The binder covers a surface of a bacterial gamma carbonic anhydrase family protein where a row of loops lies beside a helix near the C-terminus. The loops present asparagines, a histidine and a phenylalanine, while the helix mixes leucines with polar and acidic side chains. The starting design, a 72-residue minibinder, meets this surface with an N-terminal loop and two helices.

Target sequence: MIRELGEKRPKIAESAFVSEAAYVVGDVEIGENSSVWPGAVLRAERFRIRIGSNSNIQDNCVVHAGFSDAEIGNNVTIAHGSMIHCARIGNHVFIGMHTVLNNQSEIDDFCMIGAYSMLKDHFKVPTRSLAVGIPVRIVRALNDQELERILSGSNFYVELAKEFKKSGL

Starting binder sequence: GYEFSKNQRIAFRILDEFLDEARKKGDSKAKKAVLKAMRAIINNPELTEPERDDDEIRKFLEDMVKALASKQ

Modelled complex:
């Protein structure tokens, strides 16, 4: 479902896929080939949600721009059940499932966040980092295999979204 | 933590453009070459150091991607 809130209207690129079982409301922009999967909620009643290209917001994720903007860059994977609350994510990032990004947290480019992780308010993950835990700590730089996974990881969802979109889902 | 150089960040922006083009065309060979180029620039910052502006970086990356694609 894609809904307006007053004059705040979602703007969704033609090639993007938004599941009929997702809920998208307010000032939301979604770039080319990005996808929003069943049960996901994107709610932007006072601030903006901006999602770049080739990114995927997987099943049951929540992105909320309640107190400041939420920004998600290009080639980002946000795995099942994650919460992005007023946070900024750069490009080529993998967010493991059931992860929480709290207010004003930031993740720079080429990062991997472990499943079941939590970023405190204002926490910043610098480029090329592996961060895990509750709350997260930066464990180390990504190795070559992890970089390869992130660099190729959004492709699966870009292709799968084309199949779902073609089927009218 | 790690910090990318100015030239690396310019290179990543250009390579993302190439990646988008390859995906739009369905060109799997070009897509793989672009990803290999990104990994190379991430691991070898010096590859972009001789270049002085965006146009020189773009030309270098075009040549690199073409070479990487031809090896597949």
């Amino acid at each position: 479902m894609i809904r307006e809130l007053g004059e705040k209207r979602p703007k969704i690129a033609e090639s993007a896929f938004v599941s009929e079982a997702a809920y998208v409301v307010g000032d939301v922009e979604i770039g080319e080939n990005s996808s929003v999967w069943p049960g996901a909620v994107l709610r932007a009643e006072r601030f903006r949600i901006r999602i770049g290209s080739n990114s995927n917001i997987q099943d049951n994720c929540v992105v909320h721009a309640g107190f400041s903007d939420a920004e998600i860059g290009n080639n980002v994977t946000i795995a099942h059940g994650s919460m992005i609350h007023c946070a900024r994510i750069g490009n080529h990032v993998f967010i493991g499932m059931h992860t929480v990004l709290n207010n004003q947290s930031e993740i720079d480019d080429f990062c991997m966040i472990g499943a079941y992780s939590m970023l405190k308010d204002h926490f910043k993950v610098p480029t090329r980092s592996l961060a895990v835990g509750i709350p997260v700590r930066i464990v180390r730089a990504l190795n070559d295999q992890e970089l390869e996974r992130i660099l190729s990881g959004s492709n699966f969802y870009v292709e799968l979204a084309k199949e779902f979109k073609k089927s009218g889902l | 933590g790690y910090e990318f150089s100015k030239n690396q960040r310019i290179a990543f922006r250009i390579l993302d453009e190439f990646l988008d083009e390859a995906r739009k065309k369905g060109d799997s060979k070009a897509k793989k070459a672009v990803l290999k180029a990104m990994r190379a620039i991430i691991n070898n910052p010096e590859l972009t150091e001789p270049e002085r502006d965006d146009d020189e970086i773009r030309k270098f990356l075009e040549d690199m991607v073409k070479a990487l694609a031809s090896k597949q």

Nothing here is measured, since every structure is a prediction and every statement about binding is inferred from those predictions.

At the outset, binder F4, F12 and I42 gather around target F110. From the binder's first helix, D16, D20 and R23 form hydrogen bonds with the target's loops, and from its second, L35 and M38 lie against target L151. Each round alters the best design so far, the parent sequence, and is compared with it.

The first round changes F to Y at position 4, and predicted affinity decreases. In the binder's N-terminal loop, F4 rests against target F110 and T127, but the tyrosine variant cannot be placed on the target with confidence. The only addition is a hydroxyl, which suggests that the site lacks either room for it or a hydrogen-bonding partner. The parent sequence stays.

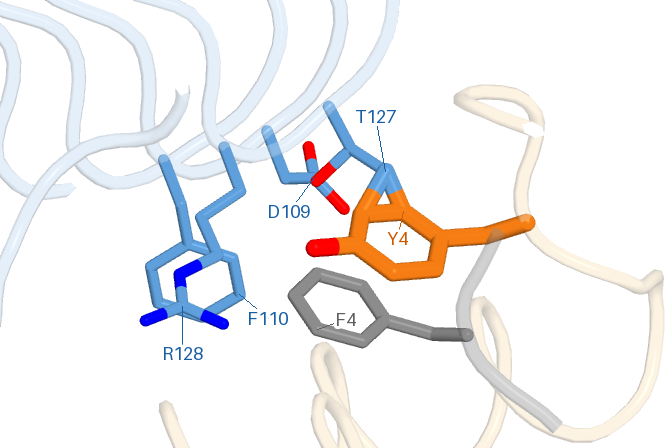
F to Y at position 4 beside target D109, F110, T127 and R128, with the old side chain gray, the new one orange and target residues blue, as in the other close-ups. In every panel, a dashed line is a polar contact in that particular model; the text counts only contacts that most of the models share.

The second round combines R to N at position 9 with R to I at position 23, both in the first helix. Predicted affinity is essentially unchanged. Binder R9 only grazes target D108, D109 and T127, and asparagine grazes T127 alone. Isoleucine cannot make the hydrogen bonds of R23 to target N75, S154 and N155, and it settles against E32 and S53 as the binder shifts. Among other changes, binder D16 gains a hydrogen bond to target N91 and binder D20 loses one to N54. Gains and losses seem to cancel, and neither substitution is kept.

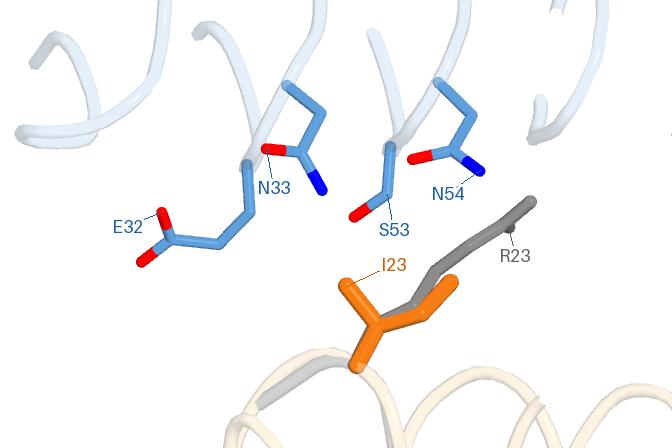
R to I at position 23 near target E32, N33, S53 and N54, with the old binder laid onto the new pose.

Next, R to E at position 9 and F to W at position 12 are together computed to be unfavorable, and are dropped. No reliable model of the complex emerges. Glutamate could be repelled by target D108 and D109, while tryptophan could be too large for the place F12 holds against target F110. Either might account for the result.

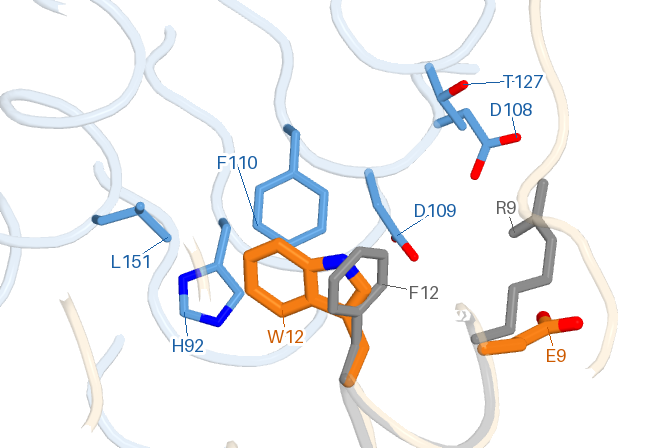
F to W at position 12 and R to E at position 9, laid onto the parent's pose near target H92, D108, D109 and F110.

Round four pairs F to Y at position 4 with R to E at position 9. Predicted affinity decreases, and the binder's placement is again uncertain. Because the tyrosine is unfavorable by itself, this round says little about the glutamate. Both are discarded.

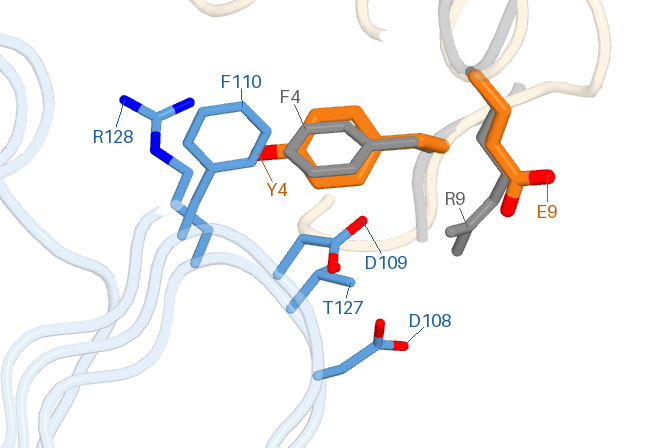
F to Y at position 4 and R to E at position 9, laid onto the parent's pose near target D108, D109, F110 and T127.

With L to I at position 19 and R to Y at position 39, predicted affinity also decreases. Binder L19, in the first helix, brushes target N75 and H92, and R39, in the second, lies against target D144. The variant gives no dependable complex and is set aside. A branch next to the backbone may suit the first helix poorly, or tyrosine may be a poor replacement for a positive charge beside an acidic stretch of the target.

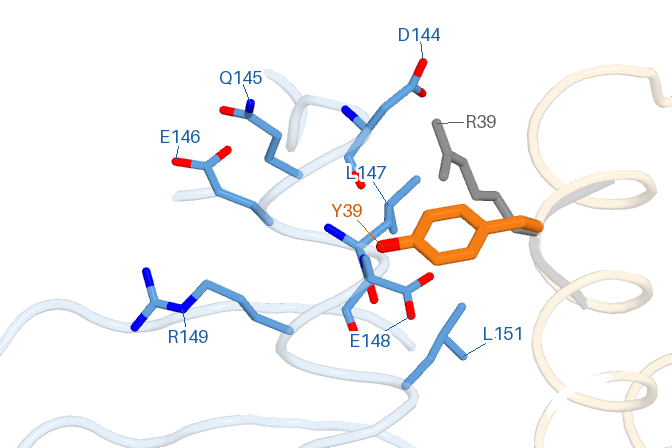
R to Y at position 39, laid onto the parent's pose near target D144, L147, E148 and L151.

Round six introduces L to D at position 19 and R to K at position 23, a pair computed to be unfavorable. Aspartate brings charge to a nonpolar position and is a weak helix former. Lysine keeps the charge of binder R23 but lacks the branched tip that can share hydrogen bonds among target N75, S154 and N155. With no trustworthy pose, the cause remains open, and the parent sequence stands.

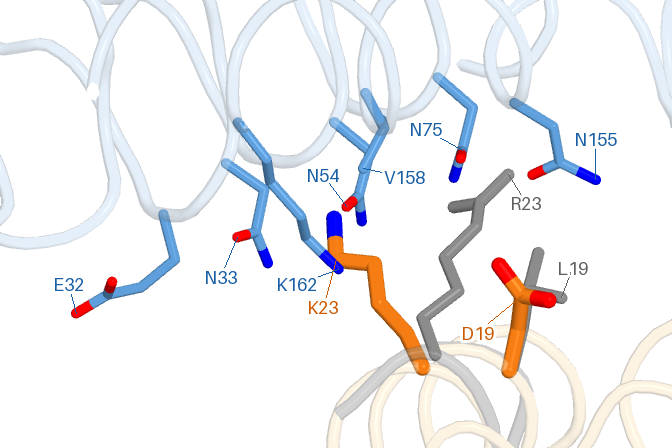
R to K at position 23 and L to D at position 19, laid onto the parent's pose near target N54, N75 and N155.

When F to Y at position 12 accompanies M to N at position 38, predicted affinity decreases and the model loses a well-defined binding mode. In the parent sequence, F12 touches target F110, and M38 reaches from the second helix to target H92 and L151. Both substitutions add polarity to this largely nonpolar patch, which plausibly weakens the packing. Neither is retained.

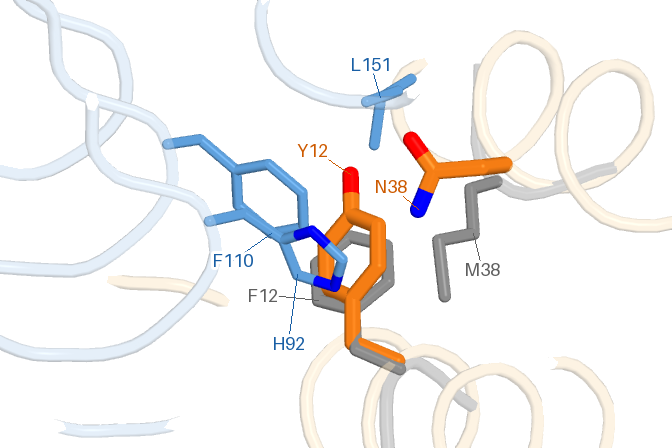
M to N at position 38 and F to Y at position 12, laid onto the parent's pose near target H92, F110 and L151.

The eighth round tests D to H at position 16 alone, and it is computed to be unfavorable. Binder D16 forms a hydrogen bond with target H92, whereas the histidine variant finds no convincing position on the target. A compact, negatively charged acceptor probably complements H92 better than a second imidazole ring does. The aspartate stays.

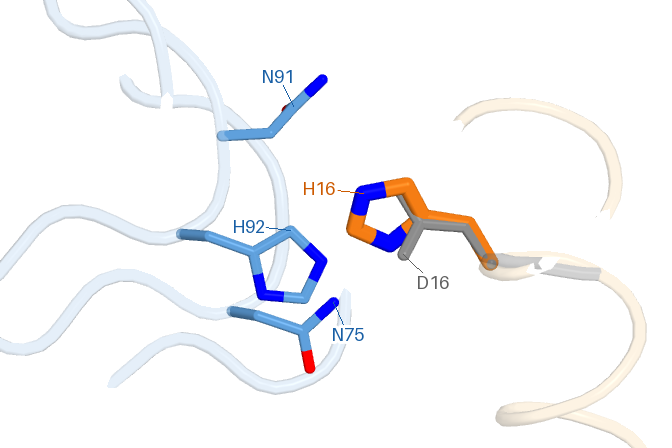
D to H at position 16, laid onto the parent's pose near target N75, N91 and H92.

In round nine, I to Y at position 42 makes predicted affinity increase. This residue of the second helix touches target F110, R128 and L147 both before and after. The broader ring probably fills the space better, and aromatic faces pair well with both phenylalanine and arginine. Binder Y2 also comes to lie against R128, while binder N43 loses its hydrogen bonds to target R128 and D144. The variant becomes the parent sequence.

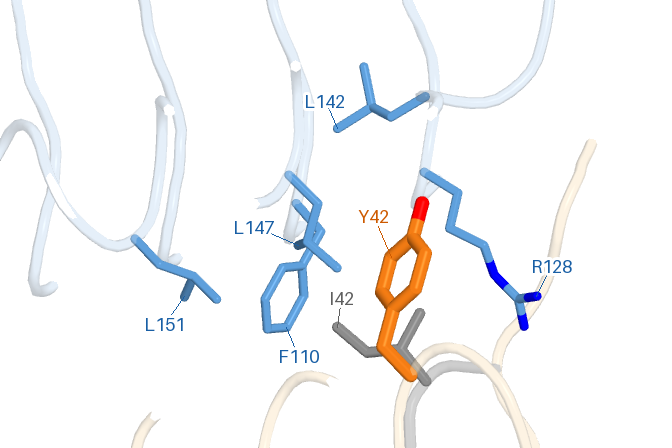
I to Y at position 42 among target F110, R128, L142, L147 and L151.

The following round changes K to H at position 31, with little effect on predicted affinity. In the second helix, K31 touches and hydrogen-bonds to target N155. Histidine preserves the touch without the bond, implying that this bond contributes little. The lysine is kept.

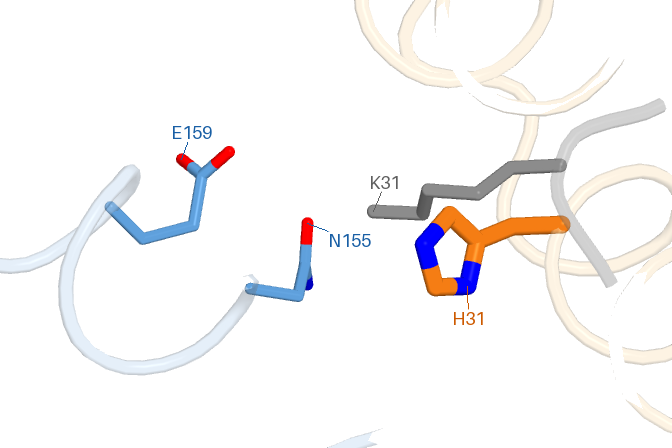
K to H at position 31 beside target N155 and E159.

Round eleven joins E to V at position 3 with Y to V at position 42, and predicted affinity decreases sharply. The complex can no longer be modelled with confidence, and the pair is rejected. Binder E3 makes only glancing contact with target T127, so the likelier cause is position 42, where valine is smaller even than the original isoleucine and may leave a gap among target F110, R128 and L147. The loop substitution could still contribute.

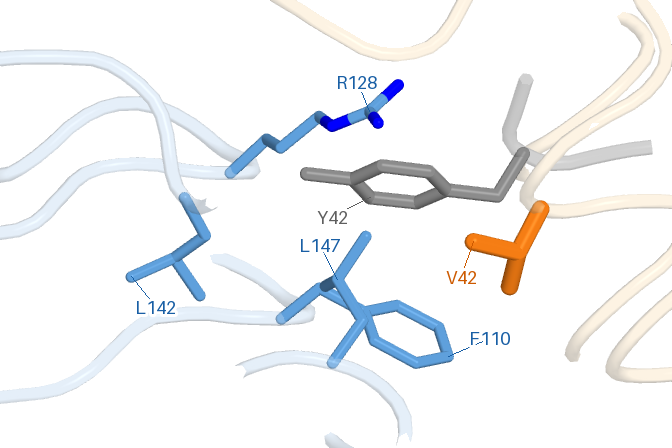
Y to V at position 42 among target F110, R128, L142 and L147.

R to N at position 23 and K to R at position 24 come next and are computed to be favorable. By now binder R23 hydrogen-bonds to target N54 and N75, and asparagine retains only the bond to N54. Neither residue at position 24 engages the target consistently. A shorter side chain may cost less to hold in place, but the contacts do not explain the gain. Both substitutions enter the parent sequence.

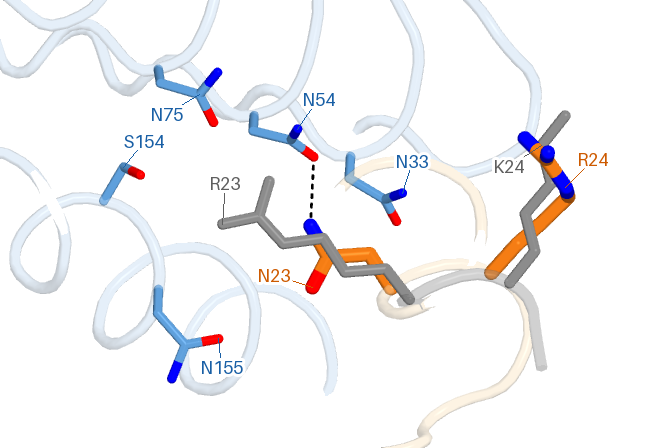
R to N at position 23 and K to R at position 24, with target N33, N54, N75, S154 and N155.

Round thirteen makes Y to L at position 2 and D to T at position 20. Predicted affinity increases, and both are carried forward. Binder L2 still lies against target R128 and adds a backbone hydrogen bond with it to the one with T127. Binder T20 preserves the aspartate's bond to target N54, gains a backbone hydrogen bond with N33, and nestles against E32 and S53, perhaps helped by the removal of a negative charge near E32. Binder N23 also reaches target V158. The benefit cannot be divided between the two substitutions.

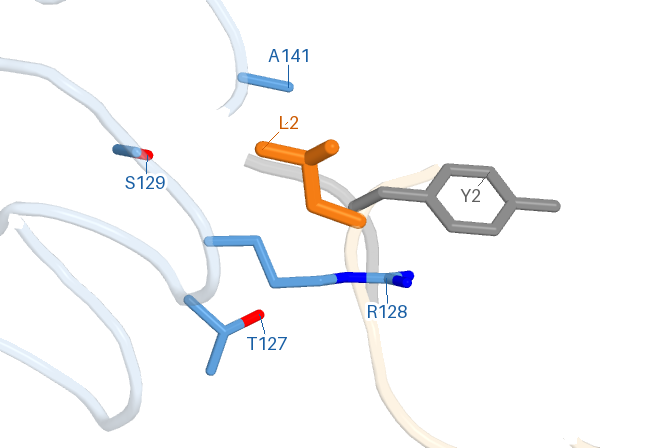
Y to L at position 2 beside target T127, R128, S129 and A141.

In round fourteen, F to L at position 4 with L to Q at position 35 is computed to be favorable, giving a new parent sequence. Binder L4 touches target F110, T127 and R128 as the phenylalanine does, so this site apparently accepts a smaller nonpolar group. Where binder L35 simply rests on target L151, glutamine hydrogen-bonds to the L151 backbone and to N155 and lies against S152, which seems to suit this polar part of the helix. Binder D16 gains a bond to target N74, while L2 loses its bond with target T127 and M38 its contact with target F110. Neither substitution is tested alone.

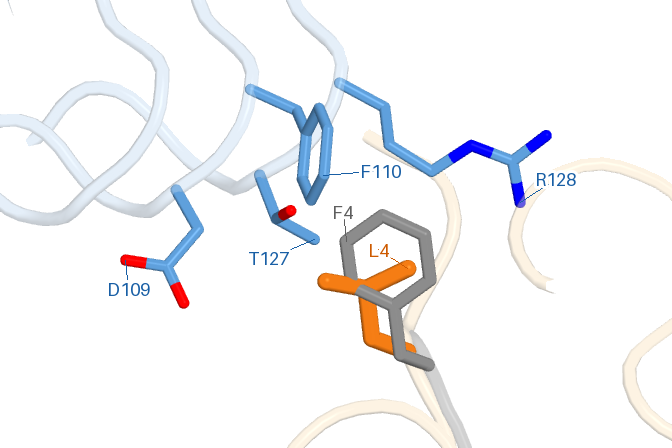
F to L at position 4 beside target D109, F110, T127 and R128.

Round fifteen brings K to V at position 31 and R to K at position 39, and predicted affinity holds about level. Valine gives up the salt bridge that binder K31 now makes with target E159, while K39 maintains the arginine's salt bridge with target E148. A hydrogen bond to target N155 passes from binder Q35 to N23. The bridge to E159 appears dispensable, and the parent sequence is unchanged.

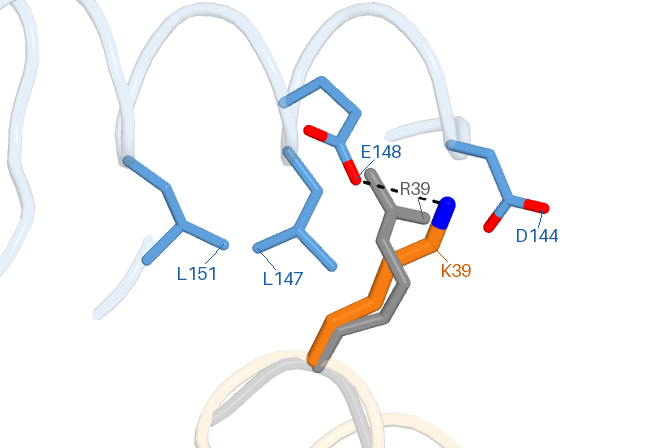
R to K at position 39 near target D144, L147, E148 and L151.

The best design overall is thus the product of round fourteen, with a confidently modelled interface and a predicted affinity far above that of the start. It carries L2, L4, T20, N23, R24, Q35 and Y42.

Final binder sequence: GLELSKNQRIAFRILDEFLTEANRKGDSKAKKAVQKAMRAIYNNPELTEPERDDDEIRKFLEDMVKALASKQ

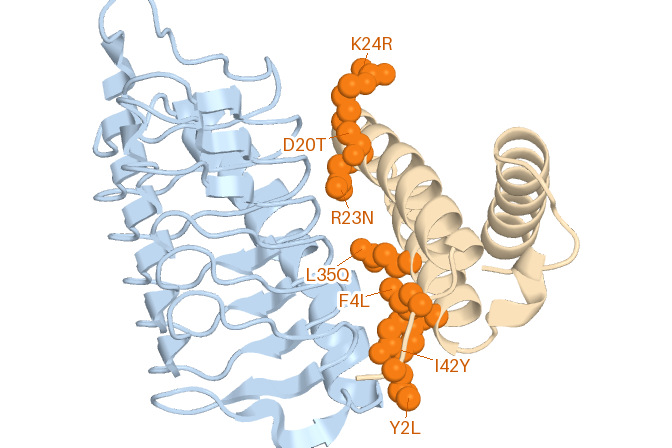
The whole final complex, with the target pale blue, the binder pale orange and the side chains that differ from the start as orange spheres.

For this target, the predictions favor a nonpolar center around its F110, R128, L147 and L151. The binder supplies it with tyrosine at position 42, leucine or phenylalanine at 4, phenylalanine at 12 and methionine at 38, flanked by leucine at 2. Around that center they favor hydrogen-bonding side chains: aspartate at 16 for target H92, threonine at 20 and asparagine at 23 for target N54, and glutamine at 35 for target N155. Positive residues at binder positions 9 and 39 complement target D108, D109 and E148, although positions 9 and 31 both tolerate neutral replacements.

The clearest substitutions to avoid are tyrosine at binder position 4 and histidine at 16, each computed to be unfavorable alone. On the less certain evidence of paired substitutions, the predictions also discourage a small residue at 42, added bulk at 12, added polarity at 12 or 38, replacing the leucine at 19, and losing the positive charge at 39.